# Antibody Fv mutations against a Cetobacterium glutaredoxin family protein

Target, a glutaredoxin family protein from Cetobacterium: MKIILFTLPTCKYCIPAKELLNDRKDIKIINLESHEELAIKYGIRSVPTLIEERCNEFKSYVGLDQIQEFIKKNTYSKPCCKDN

Starting Fv: VH: EVQLQESGPSLVKPSQTLSLTCSVTGDSVTSAEWSWIRKFPGNKLEYMGYINVFGSTGYHPSLKSRISITRDTSKNQYYLQLNSVTTEDTATYYCARIAGDYWGQGTSVTVSS VL: DIVLTQSPATLSVTPGDSVSLSCRASQSIDNGLHWYQQKSHESPRLLIKYASKLASGIPSRFSGSGSGTDFTLSINSVETEDFGMYFCQQGYGKIVTFGGGTKLEIK

Computed backbone of the complex, before any changes:
């Protein structure tokens, strides 16, 4: 399972989103500038957006409110399950 | 929190260009995808197009030759231009975030001689 | 273009009734179907995203189900503020399209 926070440099709410998550070392923070292919892959249509990806599936948490809901789940990054 | 407000003329003559402004508060025009949607007499909704977080646009194929969506980061606004209007463009025009999680109040535009 | 067909066109009910509104897609859109409410003189409001996920601030009496081509919006115990128009929308295809709407009106 991967956990990614997508951001842009001009993003007003990306600063507080990073602050909410600053103690989470298992979350990758990706600046979408010059990475339009990642926005297409994950269907990113606003920032900040947090993606929780597990075994070729992903769940989106759009904006500060949903990122706070993600934090309440207390979910941590894990290796993807191996299929037989 | 996020608020959108349309502004522009309520009456436009055939063959002219319709120009509308959407003023955004509570979010940045560069932090989300922003859309224009119109509602015709008879309650038919049409998605006109968008401008995404990168500033790239996508338009409904039937409008592609005459529509333009742009944005101004310093004013936190985005715009619709629709060229060569006809009476069939008479509608209520909405600005919307991400195709509709927040909508403006709508502005009624009549195209008439 | 992906065509969304809503039925019925009009649904007349008494407050307290439970109702279901249908939206059928002309081809599979997986779970890419969203529901909107529009009351008289108001802007549309998002109710359900991705077929079944309740939008923020929407009462739990609203629910959505379906996938592929057949989708349902359900209202458990209609309240007087629920009367108005309901639209489905798909963003799965290249072109966003809307259904023709269902009018929910008081009997």
């Amino acid at each position: 399972m991967k956990i990614i926070l997508f951001t842009l440099p001009t993003c007003k709410y990306c600063i507080p989103a990073k602050e909410l998550l600053n103690d989470r070392k298992d979350i990758k923070i990706i600046n979408l500038e010059s990475h339009e292919e990642l926005a297409i892959k994950y269907g990113i249509r606003s920032v900040p957006t947090l993606i929780e990806e597990r075994c070729n599936e992903f769940k989106s948490y759009v904006g500060l409110d949903q990122i706070q809901e993600f934090i309440k789940k207390n979910t941590y990054s894990k290796p993807c399950c191996k299929d037989n | 929190e996020v608020q959108l407000q349309e502004s522009g003329p309520s009456l436009v003559k055939p063959s002219q260009t319709l120009s509308l402004t959407c003023s955004v508060t509570g979010d940045s025009v560069t932090s989300a995808e922003w859309s224009w949607i119109r509602k015709f007499p008879g309650n038919k909704l049409e998605y006109m197009g968008y401008i995404n977080v990168f500033g790239s646009t996508g338009y409904h194929p039937s409008l592609k030759s005459r529509i333009s969506i742009t944005r101004d980061t310093s004013k936190n606004q985005y715009y619709l231009q629709l060229n060569s209007v006809t009476t069939e463009d008479t509608a209520t025009y909405y600005c919307a975030r991400i195709a509709g999680d927040y909508w403006g109040q709508g502005t009624s535009v009549t195209v008439s001689s | 273009d992906i065509v969304l067909t809503q039925s019925p066109a009009t649904l007349s009910v008494t407050p307290g009734d439970s109702v279901s509104l249908s939206c059928r897609a002309s081809q599979s859109i997986d779970n890419g179907l969203h529901w909107y409410q529009q009351k008289s003189h108001e802007s549309p409001r998002l109710l359900i995203k991705y077929a079944s996920k309740l939008a923020s601030g929407i009462p739990s009496r609203f629910s959505g189900s379906g996938s592929g081509t057949d989708f349902t919006l359900s209202i458990n115990s209609v309240e007087t503020e629920d009367f108005g128009m309901y639209f489905c929308q798909q963003g799965y295809g290249k072109i966003v399209t809307f259904g023709g709407g269902t009018k929910l009106e008081i009997k």

The site on the target combined loop residues L8, T10, C11, L32, H35, R45, S46 and V47 with helical K12, Y13, E36, A39, D65 and Q66, and strand residue V62. Numbering is sequential along each chain and follows no antibody scheme. All structures and outcomes here were predicted by a model, and none was measured. Each step was compared with the incumbent, the best design up to that point.

## Step 1: heavy-chain G26E + A99Q, light-chain G93S

Heavy-chain G26, in CDR-H1, hydrogen-bonded through its backbone to target Y13, and A99, in CDR-H3, grazed target R45. Light-chain G93, in CDR-L3, had no stable contact.

The predicted effect was positive, and the variant became the incumbent. Q99 lay against R45 and hydrogen-bonded to it, while E26 only brushed Y13 and S93 stayed clear. Glutamine's reach may have helped, but no mutation was isolated.

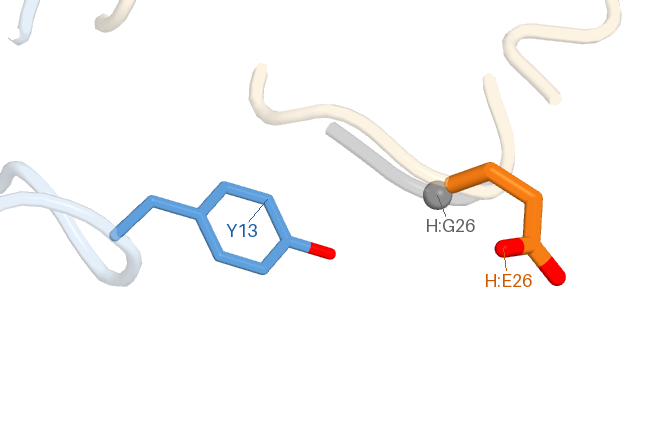
Heavy-chain G26E beside target Y13, with the old residue gray, the new one orange and the target blue. These views use one predicted model apiece and draw its polar contacts as dashes; some don't hold up in repeat predictions, and the text doesn't count them.

## Step 2: heavy-chain S31K + V53F + Q99D

Heavy-chain S31, in CDR-H1, shared a backbone hydrogen bond with target V47. V53, in CDR-H2, rested on target L8, and Q99 engaged target R45.

The set was expected to reduce affinity sharply and was dropped. The model could not place the variant reliably. Larger side chains at 31 and 53 may have crowded the interface, though any of the mutations could have been responsible.

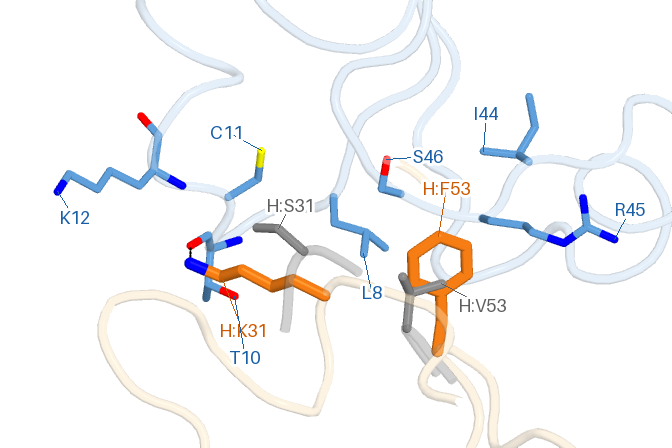
Heavy-chain V53F and S31K near target L8, T10, C11 and S46.

## Step 3: heavy-chain V53I

Heavy-chain V53 made a hydrophobic contact with target L8.

Isoleucine was expected to enhance affinity and was carried forward. It kept the same partner, so its extra carbon probably filled the space beside the leucine better while preserving valine's branched shape.

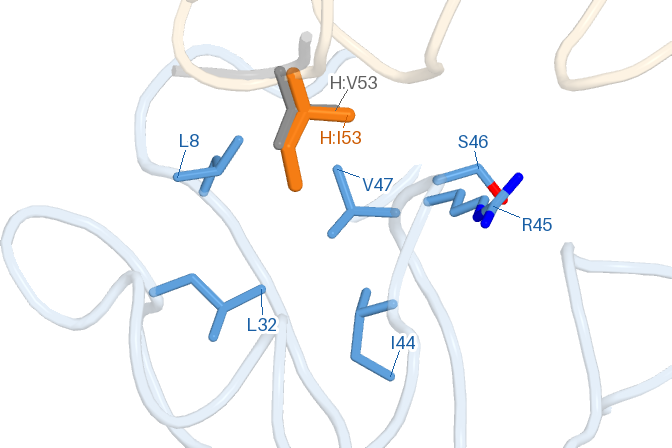
Heavy-chain V53I among target L8, L32, I44 and V47.

## Step 4: heavy-chain E26I + D27S + E33W

In CDR-H1, E26 and D27 lightly touched target Y13. Heavy-chain E33 held target R45 through a salt bridge, packing and a backbone-to-backbone hydrogen bond.

The predicted effect was strongly negative, so the incumbent stayed. No dependable pose emerged. Every mutation removed an acid, and losing the partner for R45 was the likeliest cost.

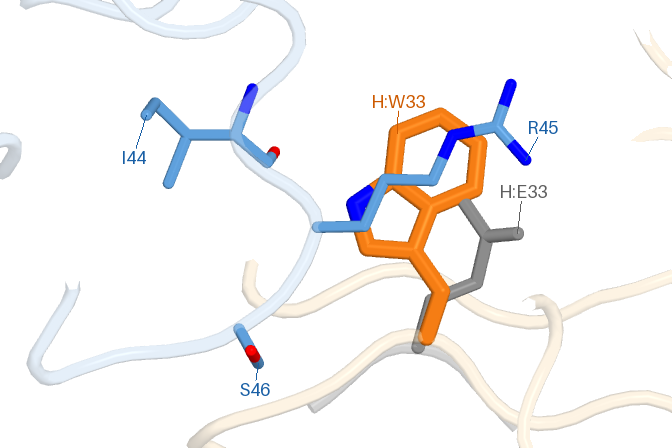
Heavy-chain E33W near target I44, R45 and S46, with the variant laid onto the earlier pose.

## Step 5: heavy-chain S31K, light-chain S93G

Heavy-chain S31 sat against target V47, their backbones hydrogen-bonded. Light-chain S93 had no lasting contact.

A large loss of affinity was predicted, and neither mutation was kept. The pose was again uncertain. Because S93G merely restored a starting residue, suspicion fell on S31K, shared with step 2: lysine may be too long where the backbones meet.

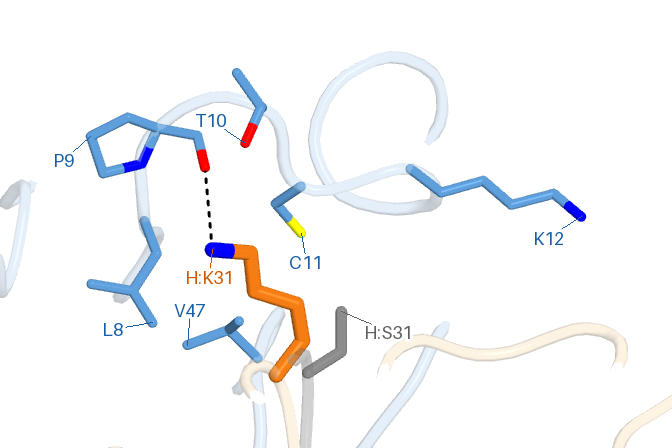
Heavy-chain S31K near target L8, T10, C11 and V47.

## Step 6: heavy-chain E26G + Q99P, light-chain V96S

Heavy-chain E26 skimmed target Y13, and Q99 leaned on target R45. Light-chain V96, in CDR-L3, had no regular partner.

The predicted effect was neutral, leaving the incumbent in place. G26 grazed target K12 and Y13, and S96 stayed clear. Heavy-chain P99 and I98 lost their packing on R45, but D27 settled against Y13 and T30 hydrogen-bonded to target T10, perhaps in compensation.

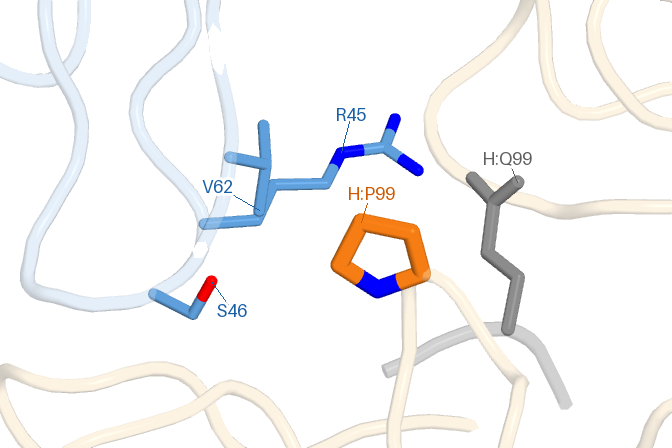
Heavy-chain Q99P near target R45, S46 and V62, with the old binder laid onto the new pose.

## Step 7: heavy-chain T30I + E33W

Heavy-chain T30, in CDR-H1, brushed target L8 and T10, while E33 formed its salt bridge with target R45.

This pair was expected to reduce affinity greatly and was discarded. I30 touched the same residues just as lightly. W33 kept the backbone bond and packing with R45 but could not pair with its charge. Together with step 4, that suggested the acid mattered, although E33W was never tried alone.

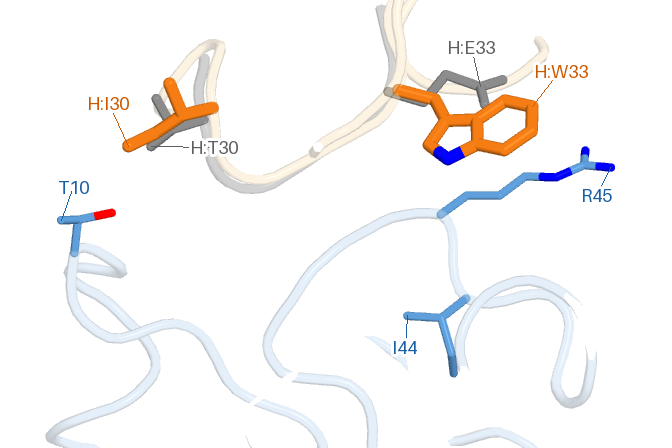
Heavy-chain E33W and T30I with target T10, I44 and R45.

## Step 8: heavy-chain W34Q, light-chain G91D + K94Q

Light-chain G91, in CDR-L3, just reached target R45. Neither light-chain K94 nor heavy-chain W34, in CDR-H1, contacted the target consistently.

Affinity was expected to rise, making this the new incumbent. D91 formed a salt bridge with R45, while both glutamines lacked stable contacts. Heavy-chain E26 and D27 engaged target Y13, and I98 moved its packing from R45 to target S46. Adding an acid and removing a lysine plausibly suited the arginine, but the contributions were not separated.

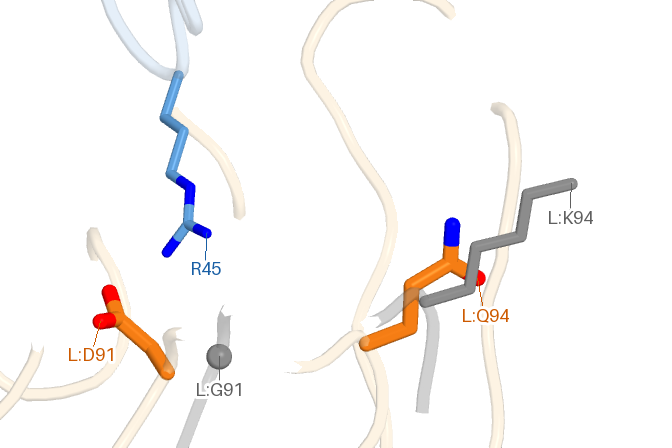
Light-chain G91D and K94Q beside target R45.

## Step 9: heavy-chain Q99P

Heavy-chain Q99 lay along target R45 and hydrogen-bonded to it.

Predicted affinity was essentially unchanged, and the incumbent kept glutamine. P99 only grazed R45, and heavy-chain I98 left target S46. Meanwhile, light-chain S93 bonded to R45 through its backbone, and light-chain K53 paired with target E69. As in step 6, the glutamine's contacts appeared replaceable.

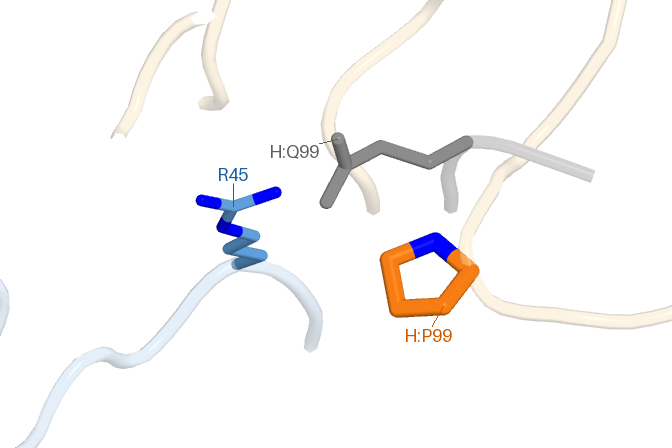
Heavy-chain Q99P next to target R45.

## Step 10: heavy-chain D101G, light-chain K53T

Heavy-chain D101, in CDR-H3, had no steady partner. Light-chain K53, in CDR-L2, marginally touched target Q66 and E69.

The predicted effect was positive, and both mutations entered the incumbent. Neither new residue held a target contact. Elsewhere, heavy-chain E1 hydrogen-bonded to target Y13, D27 bonded to the backbone of target K12, and S28 met target T10. Heavy-chain I98 lost its packing on target S46, and Q99 its bond to target R45. The benefit may have been indirect, since contacts at the mutated positions did not explain it.

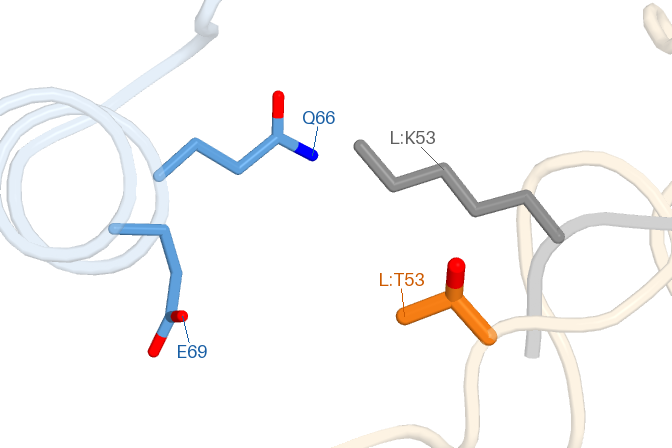
Light-chain K53T near target Q66 and E69.

## Step 11: heavy-chain F54Q, light-chain S93A

Heavy-chain F54, in CDR-H2, nestled against target L32, E36 and A39. The backbone of light-chain S93 hydrogen-bonded to target R45.

The variant was set aside with a strongly negative predicted effect. Its placement was unreliable. Alanine could in principle keep a backbone bond, so replacing the nonpolar ring with an amide seemed the likelier cause.

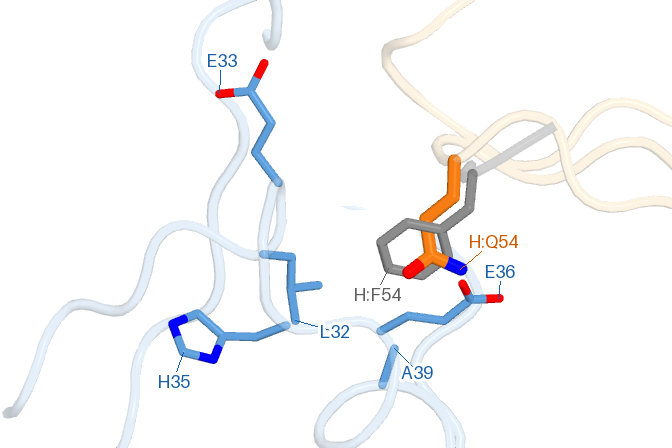
Heavy-chain F54Q near target L32, E36 and A39, with the variant laid onto the earlier pose.

## Step 12: heavy-chain F54R

The ring of heavy-chain F54 covered the patch formed by target L32, E36 and A39.

Arginine alone was expected to reduce affinity severely, so phenylalanine stayed. R54 kept only E36, with no salt bridge. Heavy-chain I53 also lost target L8, and light-chain Q94 lost a hydrogen bond to target R45. Despite its glutamate, the patch apparently needed a flat hydrophobic face more than a positive charge.

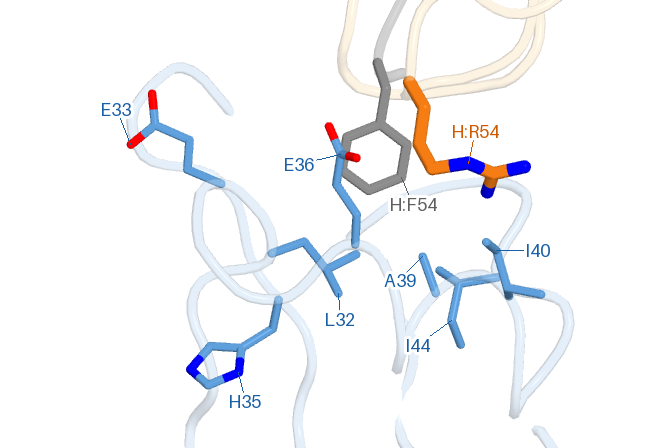
Heavy-chain F54R among target L32, E36, A39 and I40.

## Step 13: heavy-chain T30H

Heavy-chain T30 hydrogen-bonded to target T10.

The model predicted no appreciable change, and the mutation was not adopted. H30 traded that bond for packing on target L8. Heavy-chain I53 gained contact with target S46, while light-chain Q94 lost a bond to target R45. The exchanges seemed to balance.

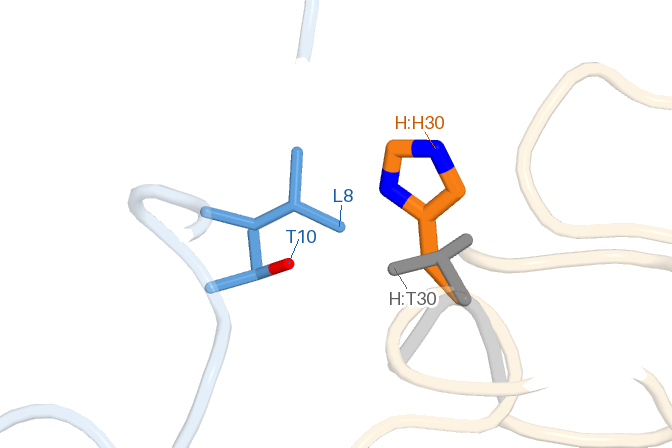
Heavy-chain T30H with target L8 and T10.

## Step 14: heavy-chain F54K, light-chain Y50H

Heavy-chain F54 occupied its patch on target L32, E36 and A39. Light-chain Y50, in CDR-L2, skimmed target V62 and Q66.

The predicted effect was heavily negative, and the incumbent stood. The pose shifted: K54 salt-bridged target E53 and contacted target C55 through F58, while H50 landed on target L8. Contacts with target T10, S46 and D65 were lost. Without the ring, the Fv probably lacked an anchor, and the new bonds did not make up for it.

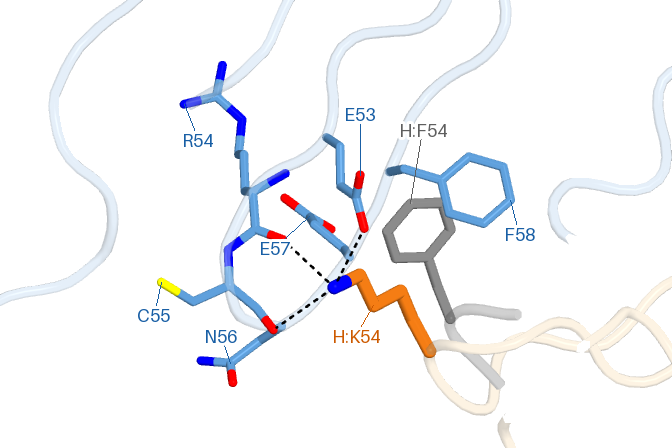
Heavy-chain F54K near target E53, C55, N56, E57 and F58, with the old binder laid onto the new pose.

## Step 15: heavy-chain F54I, light-chain Y50F + D91N

Heavy-chain F54 spanned target L32, E36 and A39. Light-chain Y50 grazed target V62 and Q66, and the backbone of light-chain D91 bonded to target R45.

Affinity was expected to fall steeply, and the mutations were left behind. I54 touched target E36 and I40 but missed L32 and A39, while heavy-chain I53 slid from target L8 to I44. F50 had no stable contact, and N91 hydrogen-bonded to R45. Hydrophobicity without the ring's shape may have been insufficient, though losing the acid at 91 could also have contributed.

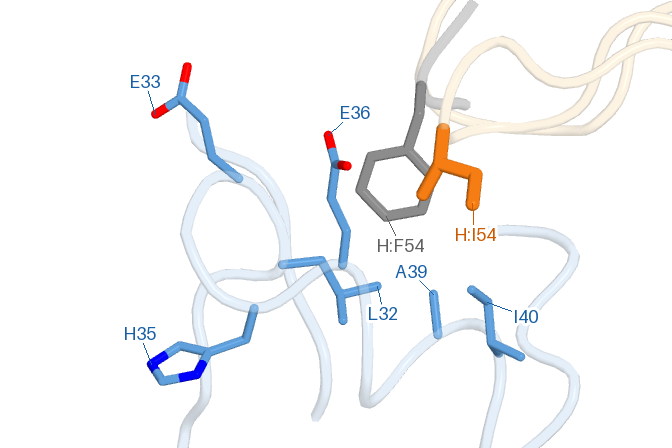
Heavy-chain F54I among target L32, E36, A39 and I40.

## The final design

The best design came from step 10. It carried heavy-chain G26E + W34Q + V53I + A99Q + D101G and light-chain K53T + G91D + G93S + K94Q. It had a confidently modelled interface and was expected to enhance affinity greatly over the start.

Final Fv: VH: EVQLQESGPSLVKPSQTLSLTCSVTEDSVTSAEQSWIRKFPGNKLEYMGYINIFGSTGYHPSLKSRISITRDTSKNQYYLQLNSVTTEDTATYYCARIQGGYWGQGTSVTVSS VL: DIVLTQSPATLSVTPGDSVSLSCRASQSIDNGLHWYQQKSHESPRLLIKYASTLASGIPSRFSGSGSGTDFTLSINSVETEDFGMYFCQQDYSQIVTFGGGTKLEIK

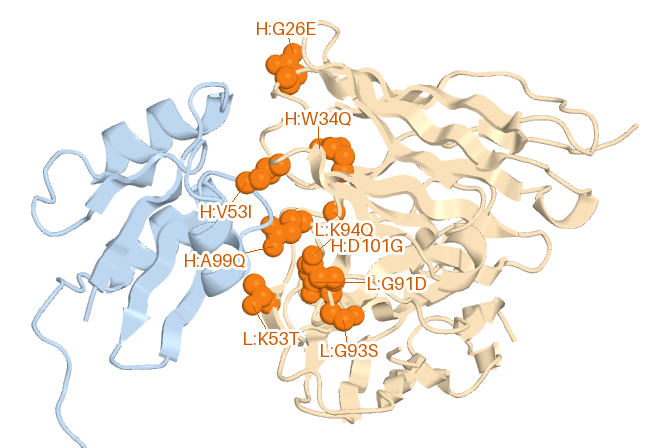
The final complex, with the target pale blue, the binder pale orange and side chains that differ from the start as orange spheres.

## What the predictions favor

The predictions favored phenylalanine at heavy-chain 54 against target L32, E36 and A39, with isoleucine at 53 against target L8. Around target R45, they favored glutamate at heavy-chain 33, supported by hydrogen bonds from light-chain D91, S93 and Q94. A small serine at heavy-chain 31 suited the backbone pairing with target V47. In the final model, heavy-chain E26 and D27 also engaged target K12 and Y13, and light-chain K49 paired with target D65.

Heavy-chain 30 tolerated histidine and 99 tolerated proline, with no predicted gain. The choices to avoid were replacing heavy-chain F54, lysine at heavy-chain 31 and tryptophan at heavy-chain 33. Of these, only F54R was tested alone, so the other warnings rest on repeated predicted losses in combinations.